Side-chain edits to a minibinder against a Streptomyces I36 protein

A tryptophan on a loop, followed by a glycine and an aspartate, was the most distinctive residue of the site, which also took in strands bearing other aromatic side chains. The target was a peptidase inhibitor family I36 protein from Streptomyces sp. DSM 40971, and the binder was a helical minibinder of 65 residues. All structures and outcomes here were computed predictions, and none was confirmed by experiment.

Target sequence: MNVLRNRKAATSALAALALAAAGALAGASPAAAASFENCDYGRVCLYPDSDGNGYPLQLGQCGWTHLTGWENTISSVKTHGNAVTLHDAWGDTVGHVGAWTQTNLSWAENDRAWSAYVHCP

Starting binder: QSEDEFAAAMKAFRDWFEKNILANKGLSSAEIIELFEEWFLSSAPDYVDEELYEQMYSVILKYIA

The two are predicted to dock like this:
């Protein structure tokens, strides 16, 4: 018997293309990939690549979240609020990232997380 | 769930897994899943929620992959 799936919803941004922007240079330039983007205020963001690269998994819930589909992929973290502790498949601590922090996981922490604990006040 | 409850649940799961799955190399993937479900319903700590169940189940799925 399978227990209910993790119901955390992914939010996708819709992009609209406007052909009428011919001649406007400011809006036409593709933004350089900026590190630690796409992390809403108050969220913990777990990135698949170092230096906050790649589209992140955003965690808005306090306490435990199993990182469904993201196991063994997390390389960097942004805490846009609360601190987070990362845990491996067996629940052992991988690493801790304090509140309001952007950092790479160390060599010993990289690509090991299976779950995260968000520390809400 | 508290961090202590999480740690206790994962310890119980790991102890069961080592004793019943790792110690028995002749199990099929279907048998492993069935044994896990039976253990979960009969013996897993009562406070285990959906998130902890999914963690445990993902370990099972990775093992049988």
């Amino acid at each position: 018997m399978n227990v209910l799936r993790n119901r955390k919803a992914a939010t996708s941004a819709l992009a609209a293309l406007a052909l009428a922007a011919a001649g406007a240079l400011a809006g036409a330039s593709p933004a350089a990939a900026a590190s630690f983007e796409n992390c809403d205020y108050g969220r913990v963001c777990l990135y698949p690549d170092s230096d906050g690269n790649g589209y992140p998994l955003q965690l808005g819930q306090c306490g435990w979240t199993h990182l469904t589909g993201w196991e063994n992929t997390i390389s960097s973290v942004k805490t846009h609020g609360n601190a987070v502790t990362l845990h491996d498949a067996w629940g052992d601590t991988v690493g801790h990232v304090g509140a309001w922090t952007q950092t790479n996981l160390s060599w010993a922490e990289n690509d090991r997380a299976w779950s995260a604990y968000v520390h809400c006040p | 769930q508290s961090e202590d409850e999480f740690a206790a649940a994962m310890k119980a799961f790991r102890d069961w897994f080592e004793k019943n799955i790792l110690a028995n190399k002749g199990l099929s993937s279907a048998e492993i899943i069935e044994l896990f479900e039976e253990w979960f319903l009969s013996s897993a700590p009562d406070y285990v929620d959906e998130e902890l169940y999914e963690q445990m189940y993902s370990v099972i799925l990775k093992y049988i992959a």

Each candidate was made from the best design so far, called the parent sequence, and was compared with it.

The first candidate combined Glu50Asp and Gln55Thr in helix 3 of the binder. The starting design had no reliable placement on the target, so neither old residue had known partners. The candidate was less likely to bind, by the model, and was dropped. It could not be placed either, which left the cost of shortening these two side chains unexplained.

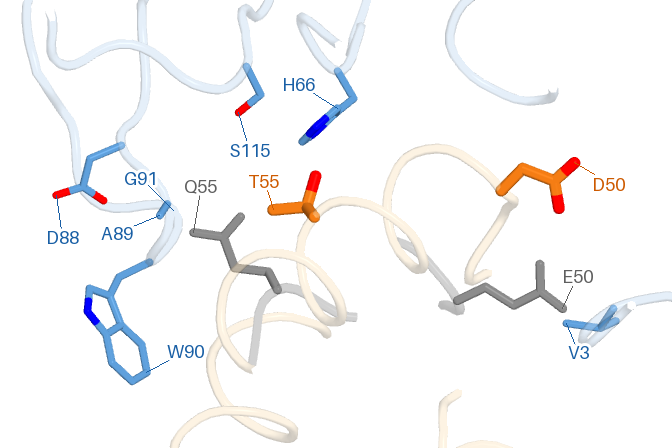
Gln55Thr and Glu50Asp are shown with target residues including His66, Asp88, Ala89 and Trp90, with old side chains in gray, new ones in orange and the target's residues in blue. Throughout, dashed lines are the polar contacts of just the one model drawn; only those that persist from model to model count as bonds in the text.

Glu37Asn exchanged an acid in binder helix 2, whose contacts were unknown, for a shorter, neutral amide. The edit was predicted to be tolerated but brought no gain, and the parent sequence stayed. The binder's position remained uncertain.

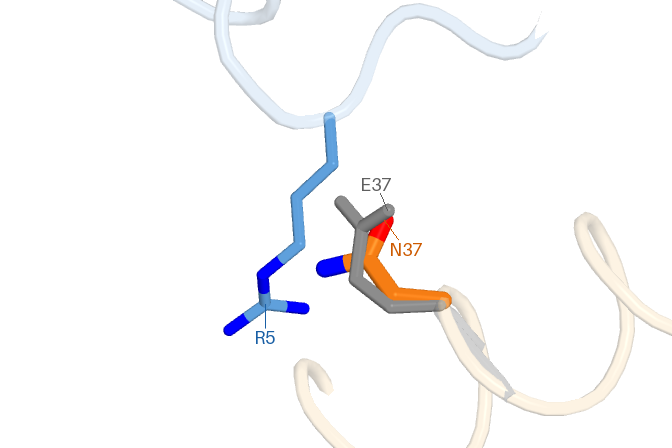
Glu37Asn is shown with target Arg5, the old binder laid onto the new pose.

Glu54Leu put a hydrophobic side chain in place of an acid in binder helix 3, again with no established partners. Predicted affinity was about the same, and the edit was not kept. No dependable binding arrangement emerged.

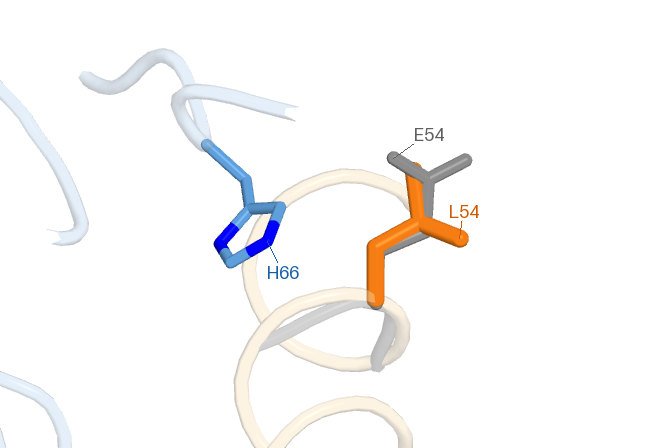
Glu54Leu appears with target His66, the old binder superimposed on the new pose.

The next candidate paired Phe13Ile in binder helix 1 with Glu51Asp in helix 3. What the old ring and acid touched could not be said. Together the edits were predicted to be damaging, and both were discarded. Without a trustworthy complex or a test of either edit alone, the loss could not be traced.

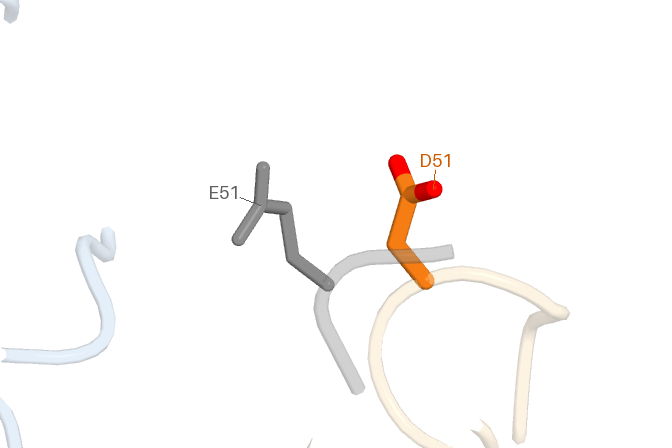
Glu51Asp is shown with the old binder laid onto the new pose and no target residue near enough to draw.

Met10Tyr introduced an aromatic ring into binder helix 1, while Glu54Lys reversed a charge in helix 3. Neither original residue had assignable contacts. Predicted affinity was lower, so the parent sequence stood. The model again failed to settle on a placement and offered no structural reason.

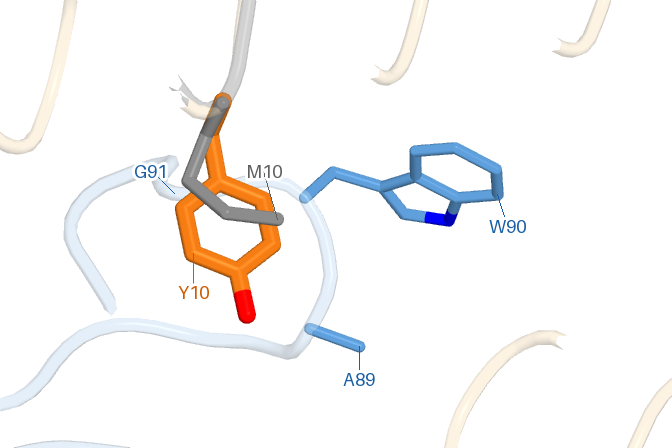
Met10Tyr is drawn with target Ala89, Trp90 and Gly91, the old binder overlaid on the new pose.

Ser58Leu replaced a small polar residue of binder helix 3, its partners likewise undefined, with a larger nonpolar one. By the model, this candidate was less likely to bind, and it was set aside. Its docking was too uncertain to interpret.

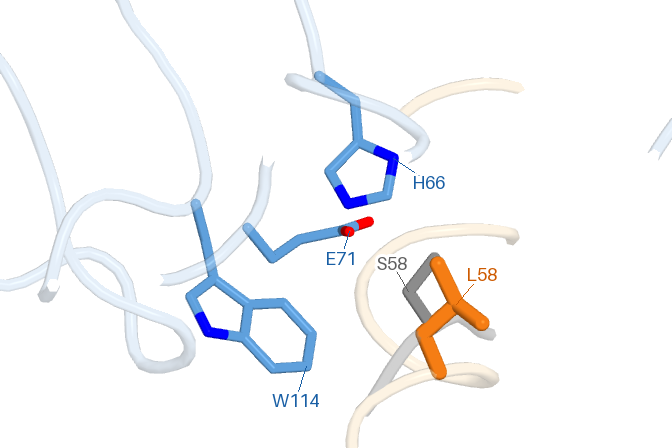
Ser58Leu is shown with target His66, Glu71 and Trp114.

Gln1Met, at the binder's N-terminus, came together with the charge reversal Asp15Lys in helix 1. The old residues had no contacts that could be trusted. Predicted affinity was higher, and the candidate became the parent sequence. The binder now took up a defined position, in which Met1 grazed target Trp64 and Tyr117 and Lys15 made no consistent contact with the target. A flexible, nonpolar methionine may have suited those rings better than an amide did, and the lysine may have acted through the binder's own helix or overall charge. Neither edit could be credited separately.

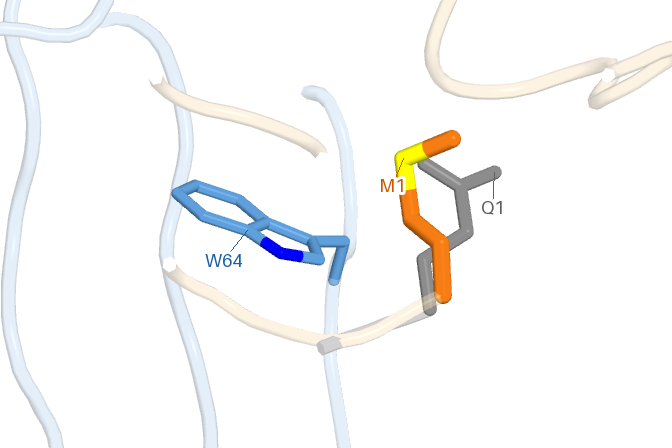
Gln1Met is shown beside target Trp64.

Met1Phe changed the binder residue that lightly touched target Trp64 and Tyr117. It was predicted to be severely damaging, and methionine was retained. The complex was no longer modelled with confidence. Hydrophobicity alone was apparently not enough here, and a rigid ring may have been harder to accommodate than a flexible chain, although such faint contacts hardly explained so large a loss.

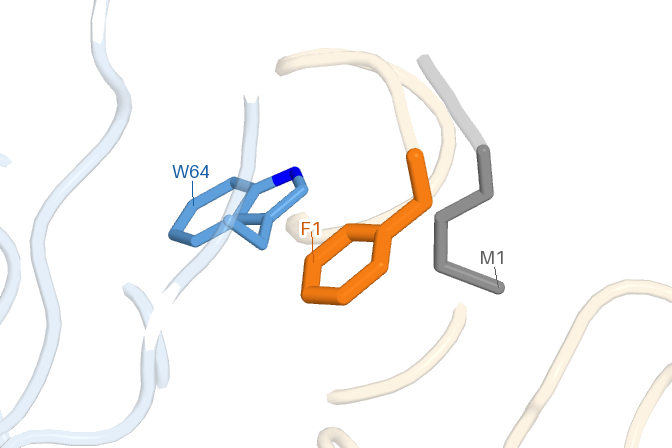
Met1Phe appears with target Trp64, the variant laid onto the earlier design's pose.

Glu3Phe altered a residue in binder helix 1 that lay against target Trp64, His87 and Tyr117 and formed a hydrogen bond with His87. The candidate was less likely to bind, by the model, and was rejected. It had no reliable placement. Phenylalanine could not replace the carboxylate as a hydrogen-bond partner for the histidine, which probably mattered more than adding a ring to this aromatic patch.

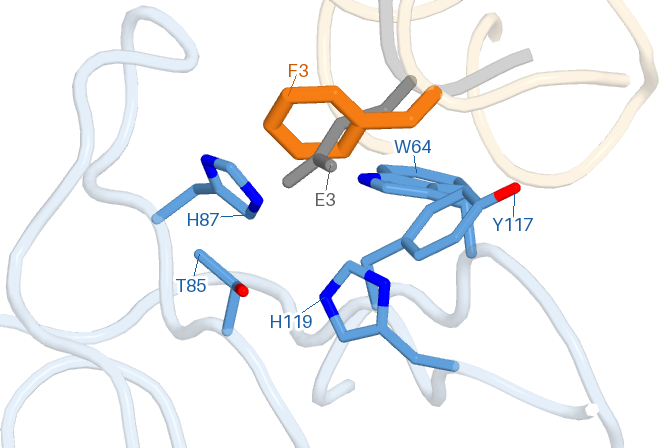
Glu3Phe is shown among target Trp64, Thr85, His87, Tyr117 and His119.

Arg14Val lay further along binder helix 1, where the arginine rested on target Trp90 and formed a salt bridge with Asp92. Predicted affinity was far lower, and arginine stayed. The binder lost its defined position. Arginine can lay its long side chain along an indole while pairing its charge with an acid, and a short, neutral valine presumably did neither.

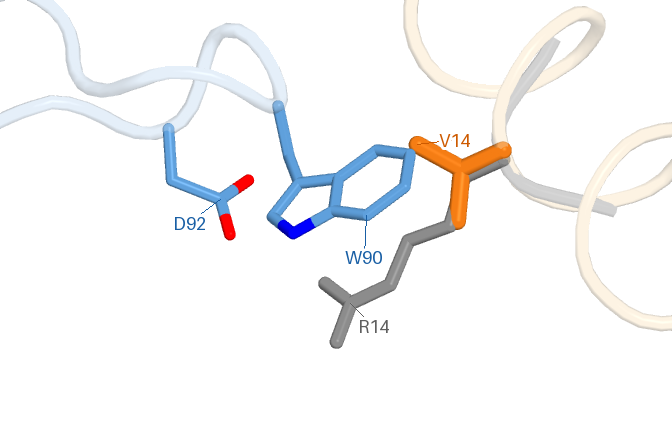
Arg14Val is drawn with target Trp90 and Asp92, the variant overlaid on the earlier design's pose.

Ala7Val enlarged a residue of binder helix 1 that had no persistent contact with the target. The edit was predicted to be advantageous and was carried forward. Val7 just reached target His87 and Gly91, and the binder shifted. Its Met1 now packed against target Trp64, and its Phe6 against His87 and Gly91. In exchange, binder Ser2 lost a backbone hydrogen bond to Trp64, Glu3 left that same ring, and Glu54 left target His66. The benefit seemed to come from this reseating more than from valine's own slight contacts.

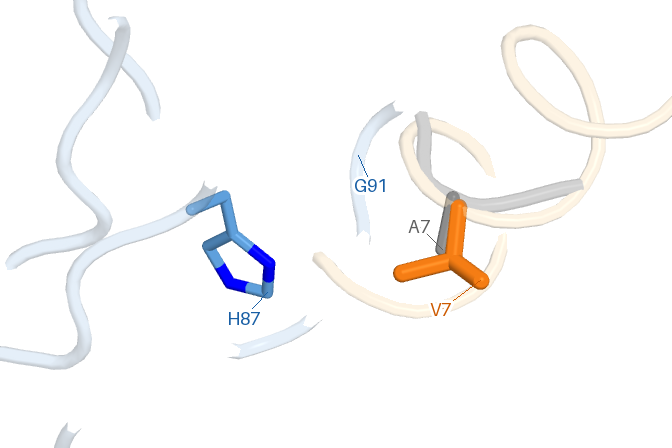
Ala7Val is shown with target His87 and Gly91, the old binder laid onto the new pose.

Glu3Ser shortened the binder glutamate, which still hydrogen-bonded to target His87 and lay against His87 and Tyr117. The model rated this candidate far less likely to bind, and it was dropped. No dependable complex remained. Serine can form hydrogen bonds but lacks glutamate's reach and charge. Taken with the phenylalanine result, this suggested that the position needed a long polar partner for the histidine.

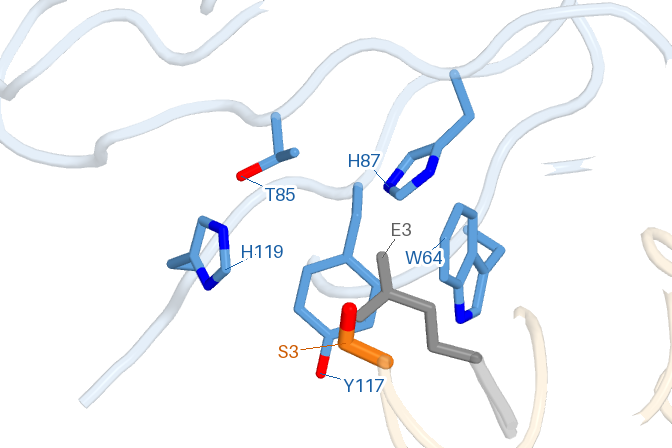
Glu3Ser appears with target Trp64, Thr85, His87, Tyr117 and His119.

Val7Leu lengthened the binder side chain that brushed target His87 and Gly91. Predicted affinity was much lower, and valine was kept. Leu7 packed against Gly91, but over in helix 3, binder Glu51 lost its packing with target Thr65 and His66. Since valine had outperformed both alanine and leucine, the space probably had a narrow size preference, with the longer side chain disturbing how the other helix sat.

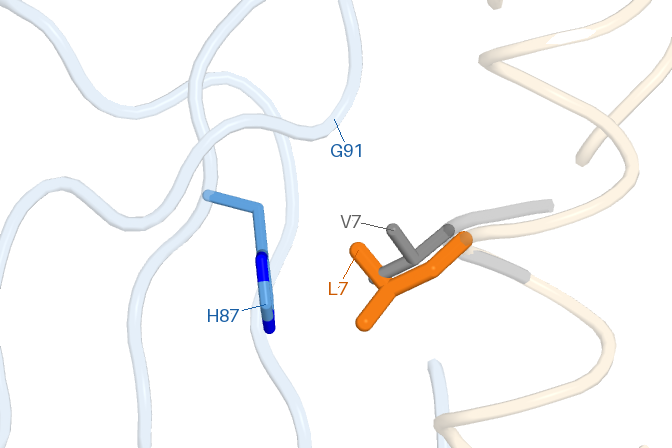
Val7Leu is shown beside target His87 and Gly91.

Arg14Tyr and Leu52Phe placed aromatic rings in binder helices 1 and 3. Arg14 had engaged target Trp90 and Asp92, and Leu52 had rested against target Trp64. The pair was predicted to be strongly damaging and was not adopted. The candidate could not be placed reliably. Loss of the salt bridge would fit the earlier valine result at position 14, but crowding at position 52 could also have contributed.

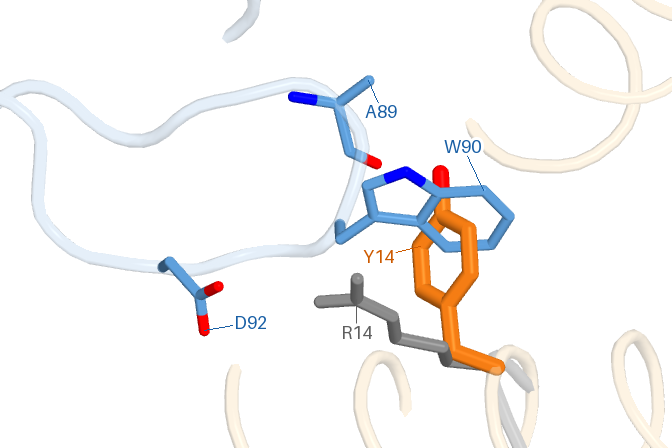
Arg14Tyr is drawn with target Ala89, Trp90 and Asp92, the variant laid onto the earlier design's pose.

Another candidate joined Phe40Gly in binder helix 2 to Leu52Ile in helix 3. Phe40 had no regular target partner, whereas Leu52 touched target Trp64. Binding was less likely, by the model, and the parent sequence was unchanged. Ile52 still met Trp64, but binder Met1 lost its packing on that ring, and Glu51 lost its packing on target His66. Glycine might have loosened the binder's fold, or isoleucine's different branching might have altered the fit. The two effects were not separated.

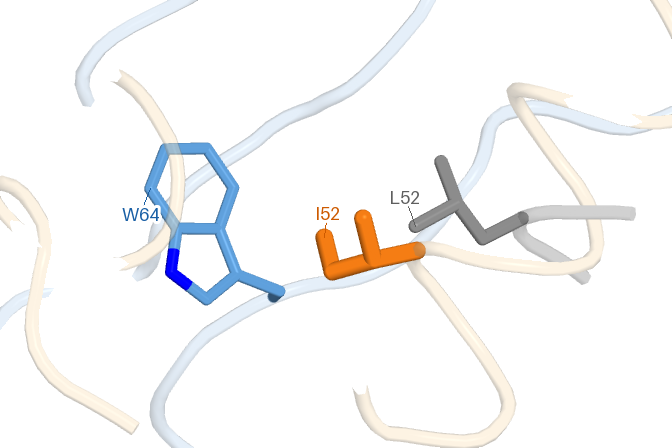
Leu52Ile is shown with target Trp64.

Gln55Tyr changed a residue in binder helix 3 that lay against target Trp64, His66 and Trp114. The glutamine also hydrogen-bonded to target Ser115 and to the backbone of Asp88 and Ala89. Predicted affinity was far higher, and this candidate became the parent sequence. Tyr55 kept the aromatic neighbours and the backbone hydrogen bonds, added packing against Ala89, and gave up the bond to Ser115. The binder shifted, bringing its Glu3 against target Thr85, while its Glu51 lost its packing with Thr65 and His66 and its hydrogen bond to the His66 backbone. Tyrosine likely suited the pocket because its ring filled the aromatic surroundings more fully while its hydroxyl still satisfied the loop backbone.

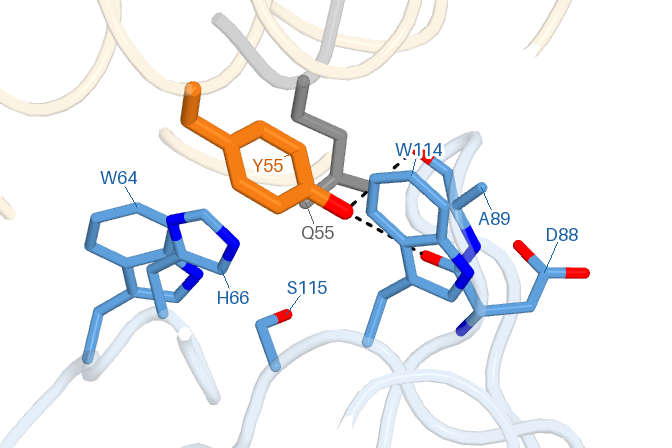
Gln55Tyr is shown among target Trp64, His66, Asp88, Ala89, Trp114 and Ser115.

Asp46Lys reversed a charge in a binder loop, where the aspartate had no lasting contact with the target. The candidate was about as likely to bind as the parent sequence, by the model, and was not taken forward. Lysine found no stable partner either, consistent with a position outside the interface.

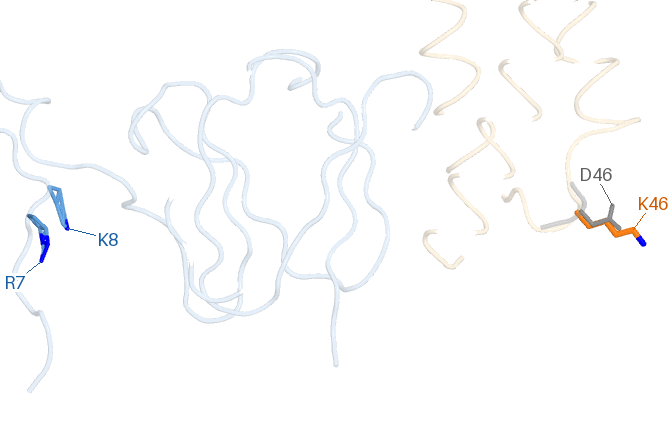
Asp46Lys appears with target Arg7 and Lys8.

Leu52Phe and Tyr55Thr were combined in binder helix 3. Leu52 had touched target Trp64, while Tyr55 had sat among Trp64, His66, Ala89 and Trp114 and bonded to the backbone of Asp88 and Ala89. The edits were predicted to be very damaging and were discarded. The binder's placement became uncertain. Threonine was probably too short to fill the pocket and reach the backbone. However, Phe52 and Thr55 had each appeared only in paired edits, all unfavorable, so neither could take the blame alone.

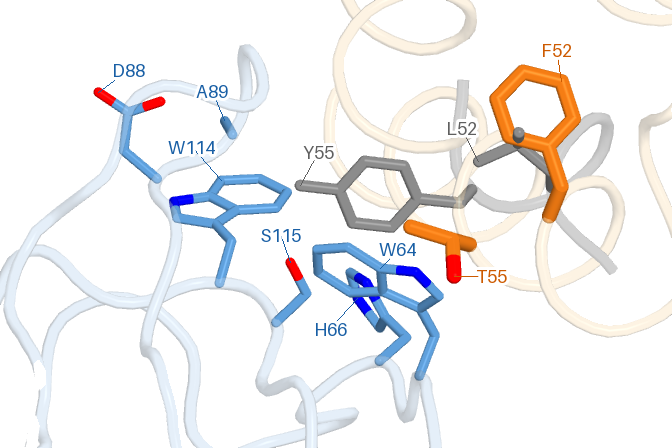
Tyr55Thr and Leu52Phe are shown with target Trp64, His66, Asp88, Ala89, Trp114 and Ser115.

The best design overall carried Gln1Met, Ala7Val, Asp15Lys and Gln55Tyr. Its predicted affinity was far higher than that of the starting binder, and its interface was modelled with confidence.

Final binder: MSEDEFVAAMKAFRKWFEKNILANKGLSSAEIIELFEEWFLSSAPDYVDEELYEYMYSVILKYIA

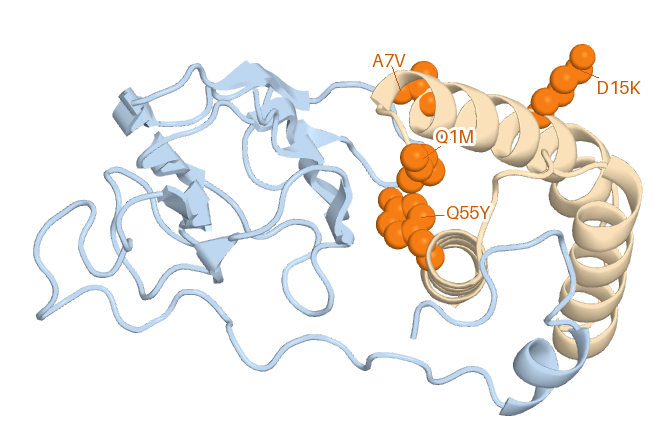
The whole final complex is shown with the target in pale blue, the binder in pale orange and the side chains that differ from the start as orange spheres.

The predictions favored a binder that covered the target's tryptophans using helices 1 and 3. Binder Met1, Phe6, Glu51, Leu52 and Tyr55 gathered around target Trp64. Binder Met10, Phe13, Arg14, Phe17 and Val59 covered target Trp90, and binder Tyr55, Val59 and Lys62 met target Trp114. Many of these positions were never edited alone, so their roles rested on the modelled structure.

Within that largely hydrophobic face, the predictions favored side chains that both packed and made a polar bond: tyrosine at position 55 for the backbone of target Asp88 and Ala89, glutamate at position 3 for target His87, and arginine at position 14 for target Asp92. They also preferred valine to a smaller or larger side chain at position 7, and flexible methionine to phenylalanine at position 1. They argued against trading the charged residues at positions 3 and 14 for short or aromatic ones and, on the weaker evidence of paired edits, against threonine at 55, glycine at 40 or replacing the leucine at 52. Added bulk was favored only where it appeared to fit the space and left those polar anchors in place.